Side-chain choices for a minibinder against the SPDEF PNT domain

The target is the PNT domain of human SAM pointed domain-containing Ets transcription factor (SPDEF). The site is a mostly helical surface of aromatic and aliphatic side chains bordered by charged ones, and a 73-residue minibinder covers it with two helices.

Target sequence: EVLKDIETACKLLNITADPMDWSPSNVQKWLLWTEHQYRLPPMGKAFQELAGKELCAMSEEQFRQRSPLGGDVLHAHLDIWKSAA

Starting binder: SYSGLSPGERRNLIRIVKRLIKFSKKALANAKFFKQFFADNGYEVTYEEVEKYREYLKRWIRFIKRQLRLLQQ

Predicted starting complex, target first:
Amino acid sequence: EVLKDIETACKLLNITADPMDWSPSNVQKWLLWTEHQYRLPPMGKAFQELAGKELCAMSEEQFRQRSPLGGDVLHAHLDIWKSAA
Amino acid sequence: SYSGLSPGERRNLIRIVKRLIKFSKKALANAKFFKQFFADNGYEVTYEEVEKYREYLKRWIRFIKRQLRLLQQ
């Protein structure tokens, strides 16, 4: 059961709620969405070609290494998103 | 749950979550910019979809605040 807290976002992005199912293209859309929401620098290139499974397997340190300015926020947002999924 | 966090990890996550709330509120206040931002990146967004984005942000802020309360207890 997908919480209504993210249902609207998933519909707008045409992605499933579970990040484990995201294609690399889905990840890129979610990144863009997240960049706007949290005023993060462009992160698309830093996470290029990663599918959701790969994203979900990354540690906070790996997020920070790929995006020093936004990685901690992005990692936390993904963790909280998983709680809503 | 957050029961597996060390005191330092918990403190750091609380700090980050407070930032998530702050910026989500700013995004809500500037939701019209969402349409232009996505258009600049090749995604057309209707005015109806901007209103759905506002709805999402309101719900998400409530959800994150609930997570913050859990972290602080």
């Amino acid at each position: 059961e997908v919480l209504k807290d993210i249902e609207t976002a998933c519909k707008l992005l045409n992605i499933t709620a579970d990040p484990m199912d995201w294609s690399p293209s889905n990840v890129q859309k979610w990144l863009l969405w997240t960049e706007h929401q949290y005023r993060l620098p462009p992160m698309g290139k830093a996470f290029q070609e990663l599918a959701g499974k790969e994203l979900c397997a990354m540690s906070e340190e790996q997020f920070r290494q790929r995006s020093p300015l936004g990685g901690d926020v992005l990692h936390a947002h993904l963790d909280i998103w998983k709680s809503a999924a | 749950s957050y029961s597996g966090l060390s005191p330092g990890e918990r403190r750091n996550l609380i700090r980050i979550v407070k930032r998530l709330i702050k910026f989500s509120k700013k995004a809500l206040a500037n939701a019209k910019f969402f349409k232009q931002f996505f258009a600049d990146n090749g995604y057309e967004v209707t005015y109806e979809e901007v209103e759905k984005y506002r709805e999402y942000l309101k719900r998400w802020i409530r959800f994150i605040k609930r997570q913050l309360r859990l972290l602080q207890q």

All structures and binding effects here are computed, and would take experiments to confirm. Each mutant is made from and compared with the baseline, the best design so far. Residues belong to the binder unless marked as the target's.

I16Y+R19N changes two first-helix residues that meet target D72, I16 by packing and R19 through a salt bridge. Predicted affinity decreases sharply. The mutant cannot be placed reliably, so the lost charge pairing is only a possible cause.

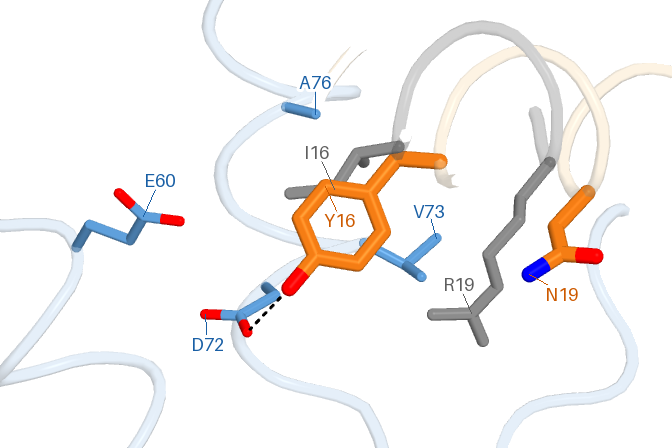
I16Y+R19N near target D72 and V73, with old side chains in gray, new ones in orange and target residues in blue. Dashes in these pictures mark polar contacts in a single prediction; the text counts only contacts that most of the models share.

F37L+Y53T replaces two rings: F37 lies against target L32 and H36, while Y53 contacts target W33 and hydrogen-bonds to target H36. The mutant is predicted to bind far more weakly. No dependable pose emerges, but smaller side chains plausibly leave this patch poorly covered.

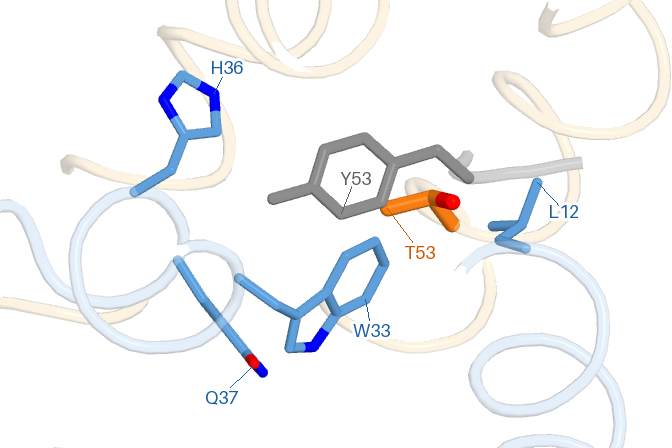
Y53T beside target W33, H36 and Q37.

W60S+F63S alters the second helix. W60 touches target I6, H77, I80 and W81 and hydrogen-bonds to target Y38, while F63 covers an adjoining patch including target I80 and A84. The pair is expected to reduce affinity greatly. S60 finds hydrogen bonds to target D5 and Q37 and S63 makes little contact, apparently a poor exchange for so much nonpolar packing.

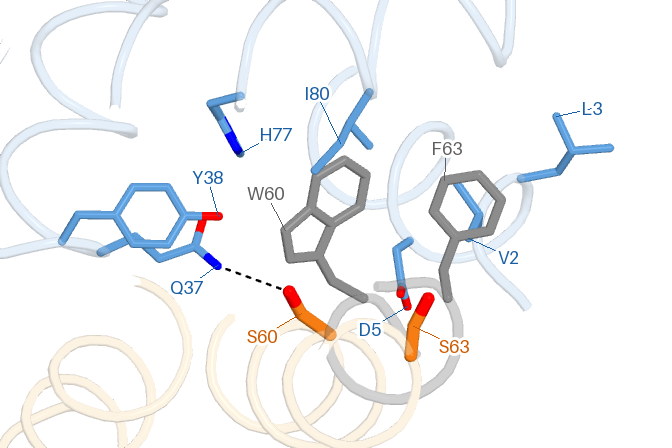
W60S+F63S with target D5, Q37, Y38, H77 and I80.

N30E puts an acid where the first helix only grazes target R39. Predicted affinity decreases. E30 does form a salt bridge with that arginine, but losses elsewhere, including the bridge from R66 to target D5, may outweigh it.

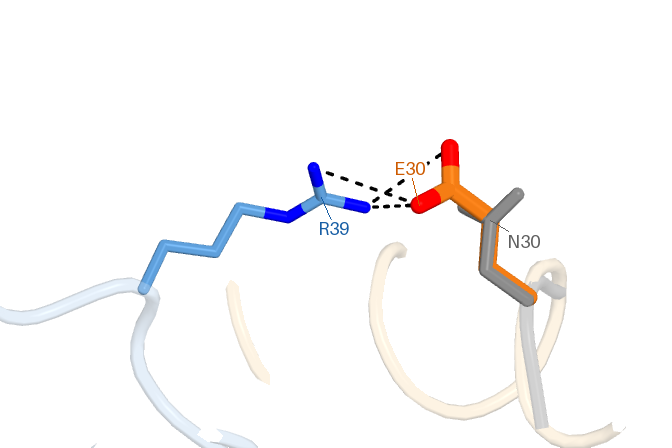
N30E next to target R39.

L20M+N30E combines the same mutation with one at L20, which rests on target Y38 and V73. This mutant is predicted to bind more tightly and becomes the baseline. M20 contacts target Y38 and H77, E30 again pairs with target R39, and R15 gains a salt bridge to target D72. Since N30E alone is unfavorable, the gain points to methionine, whose flexible chain may fit this spot better.

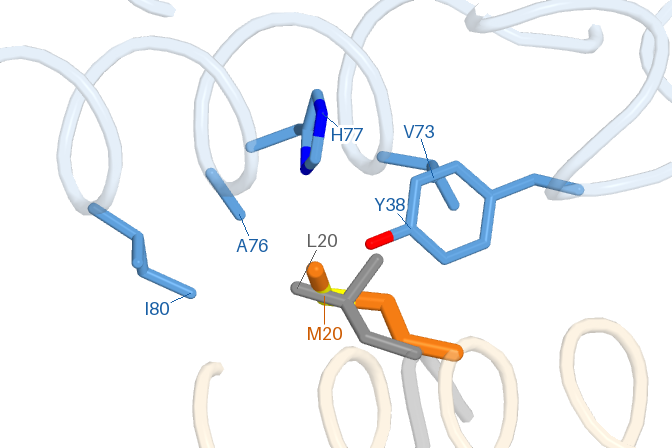
L20M among target Y38, V73 and H77.

R19H+M20Y+Y56A changes that methionine, the arginine paired with target D72, and Y56, which packs against and hydrogen-bonds to target W33 and Q37. Predicted affinity decreases steeply. With no trustworthy pose, a lost charge, crowding at position 20 and a missing ring all remain candidate explanations.

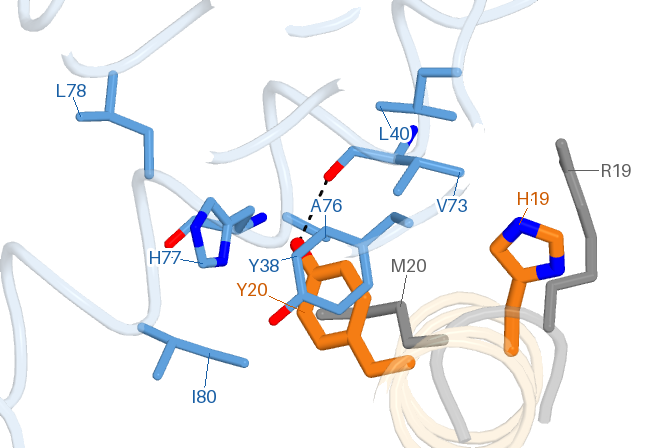
R19H+M20Y near target Y38, V73 and H77.

In K52N+W60V, the original lysine skims target T8 and L12, whereas the tryptophan now spans target V2, D5, I6, H77 and I80. Much weaker binding is predicted. N52 hydrogen-bonds to the backbone of target L12, but V60 hardly reaches the target, suggesting that valine is too short.

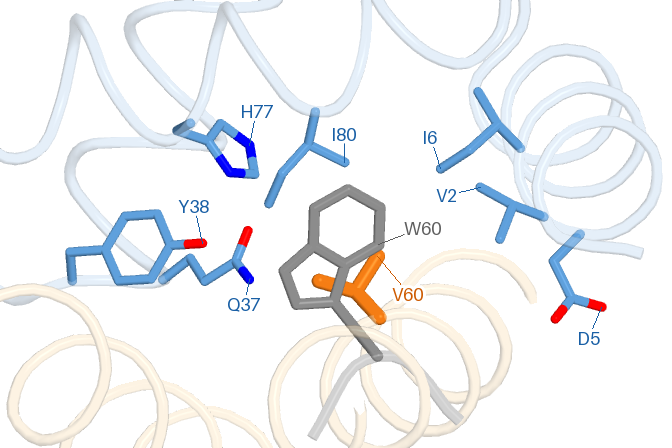
W60V with target I6, Y38, H77 and I80.

R15Y+N41M+W60L replaces the same tryptophan, along with R15, paired with target D72, and N41, which touches target L32. The combination is expected to reduce affinity. Y15 has no stable contact, M41 shifts to target K29, and L60 keeps only target I80. R19 also loses its salt bridge, so both charge pairing and packing may contribute.

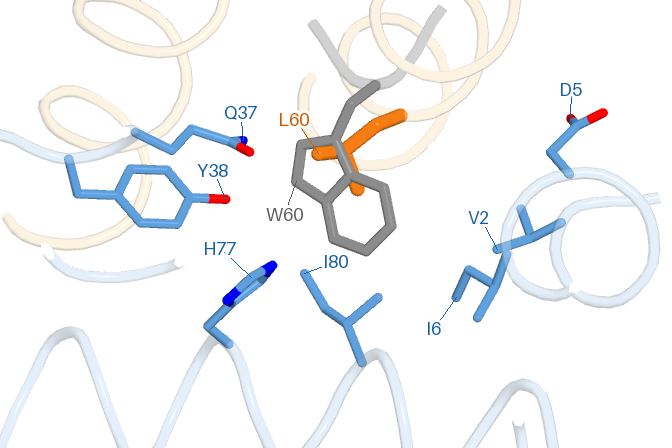
W60L with target Y38, H77 and I80.

Y43W enlarges a loop residue lying on target K29 and L32. Predicted affinity is essentially unchanged, and the baseline stays. Tryptophan touches the same two residues, so its extra area seems to go unused.

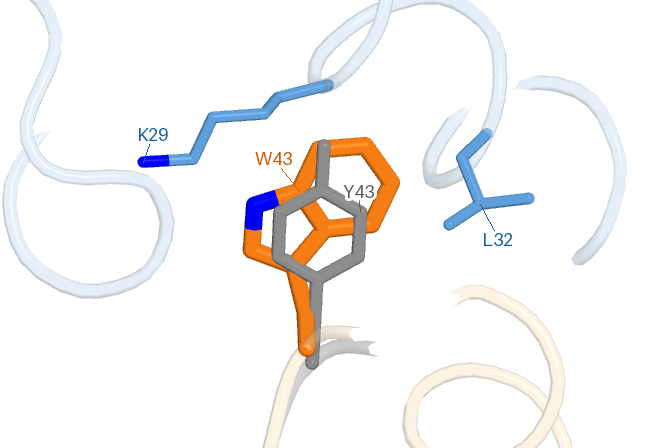
Y43W beside target K29 and L32.

F33D swaps a first-helix ring that only brushes target H36 for an acid. Predicted affinity increases, and the mutation is carried forward. D33 is just as peripheral, so the contacts do not explain the gain. Removing an exposed hydrophobic group or offsetting the binder's positive charge might help.

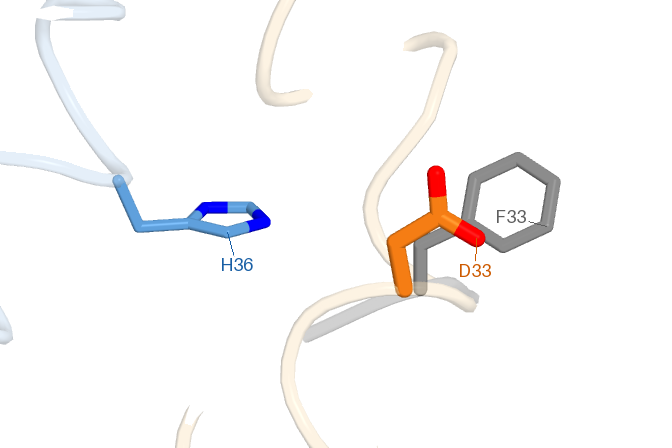
F33D near target H36.

F23N+E49D+W60F changes F23, on target Y38 and R39, E49, on target L12, and the broadly packed W60. The mutant is predicted to bind about as tightly as the baseline and is not kept. N23 adds a hydrogen bond to the backbone of target Y38, D49 retains target L12, and F60 holds target H77 and I80. An aromatic ring may preserve enough of tryptophan's role, though the other mutations could be compensating.

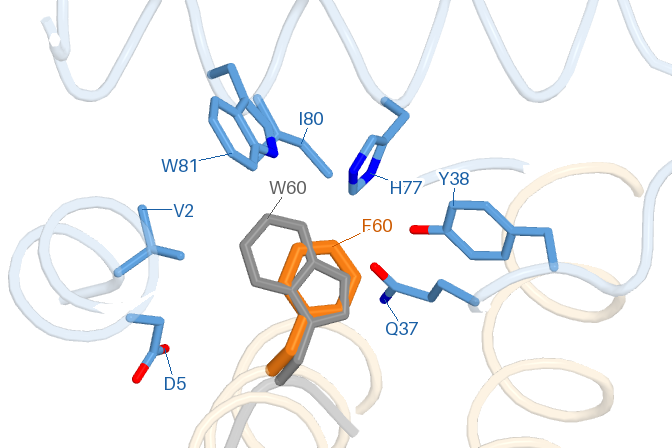
W60F with target Y38, H77, I80 and W81.

Y53T+W60N puts small polar residues in place of the rings on target W33 and H36 and on target H77 and I80. A large decrease in affinity is predicted. T53 retains only target W33, and N60 makes just a hydrogen bond to target Q37, which probably cannot replace the buried surface.

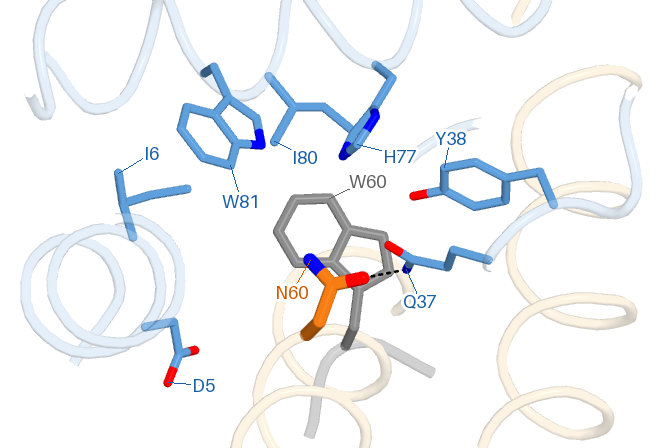
W60N with target Q37, Y38, H77 and I80.

E30G removes the side chain paired with target R39. Predicted affinity holds steady, and the baseline keeps E30. Glycine merely grazes target H36, suggesting that the salt bridge is worth little, as is common when water competes for the charges.

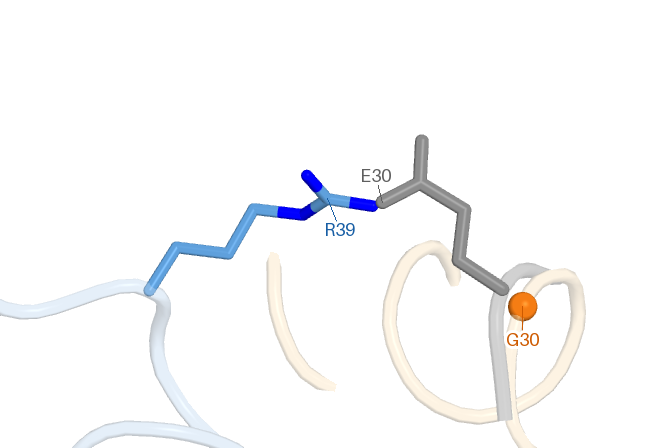
E30G next to target R39.

F38M+K52V+Y53K changes F38, on target L13, L32 and W33, K52, on target L12, and Y53, on target W33 and H36. Little change in affinity is expected, so the baseline stands. M38 keeps target L32 and V52 keeps target L12. K53 packs against and hydrogen-bonds to both target W33 and H36, so lysine's long chain may imitate tyrosine where threonine falls short.

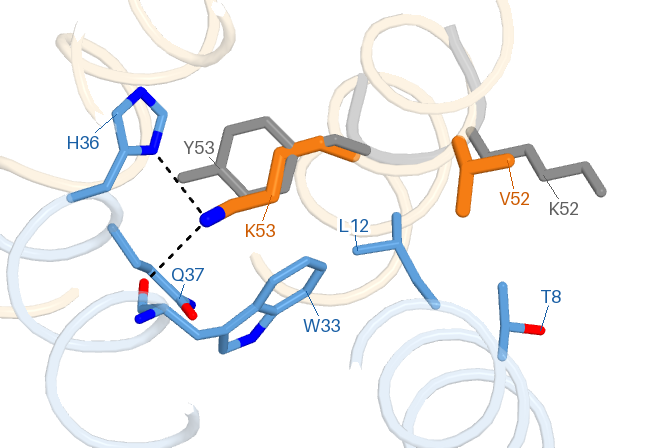
K52V+Y53K near target L12, W33 and H36.

Y56F deletes the hydroxyl from a residue hydrogen-bonded to target W33 and Q37. Predicted affinity is about the same, and tyrosine stays. F56 still packs against both without those bonds, implying that the ring matters more.

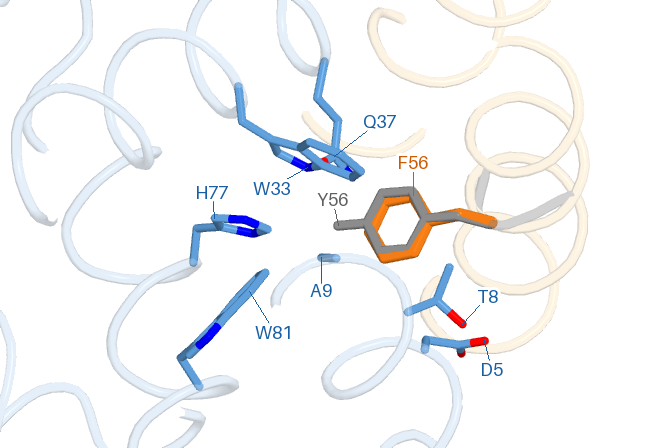
Y56F with target D5, W33 and Q37.

F23G+K26E+K52V removes the ring on target Y38 and R39, reverses a charge at the fringe of target R39, and shortens the lysine on target L12. Together they are expected to enhance affinity, and all three join the baseline. E26 now lies against target R39, G23 and V52 make only faint contact, and S24 gains a backbone-to-backbone hydrogen bond with target Q37. Better charge matching or a closer backbone approach could be responsible, but no mutation is isolated.

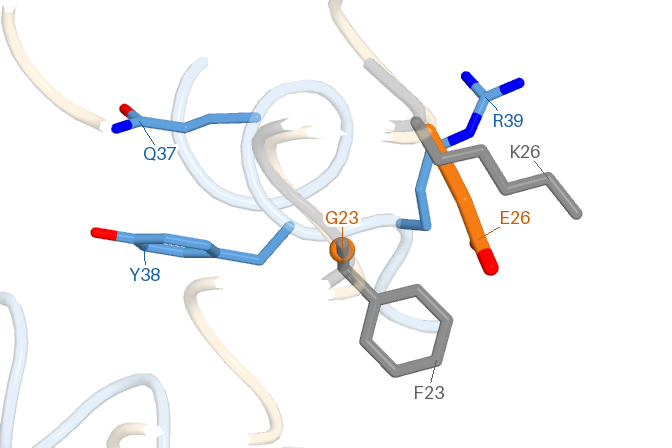
F23G+K26E beside target Q37, Y38 and R39.

Y56W enlarges the ring sitting on target D5, W33 and Q37. No real change in affinity is predicted, and it is not adopted. W56 also reaches target T8 and A9 and hydrogen-bonds to the backbone of target D5, but L57 loses target Q37, perhaps cancelling the benefit.

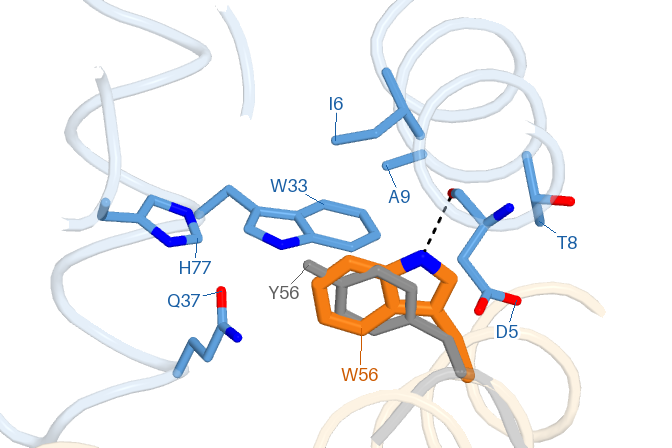
Y56W with target D5, T8, A9, W33 and Q37.

The best design overall is L20M+F23G+K26E+N30E+F33D+K52V. It has a confidently modelled interface and is predicted to bind far more tightly than the start.

Final binder: SYSGLSPGERRNLIRIVKRMIKGSKEALAEAKDFKQFFADNGYEVTYEEVEVYREYLKRWIRFIKRQLRLLQQ

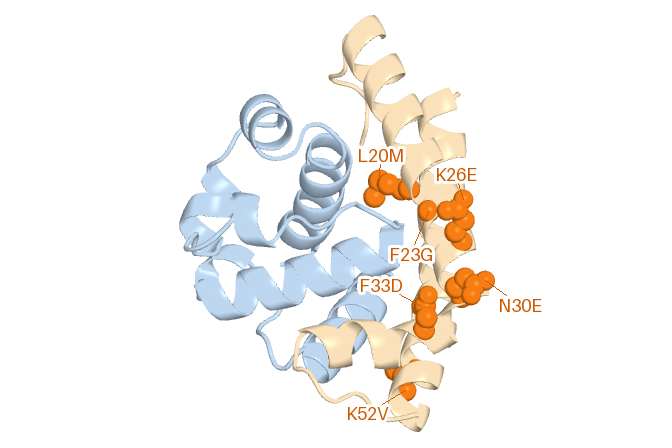
The final complex, with the target in pale blue, the binder in pale orange and side chains that differ from the start as orange spheres.

For this target, the predictions favor an aromatic residue at binder position 60 against target H77 and I80, a ring at 56 against target W33 and Q37, and methionine at 20 beside target Y38. Position 53 appears to need enough length to reach target H36, while F34, F37 and F38 cover the patch around target L32 and W33. At the edges, the favored design has R15 and R19 facing target D72, an acid at 26 near target R39, and aspartate at 33.

The predictions argue against small side chains at 60, threonine at 53 and giving up the arginines at target D72, although that evidence comes from combined mutations. Larger rings at 43 or 56 and a salt bridge from position 30 offer no predicted gain on their own.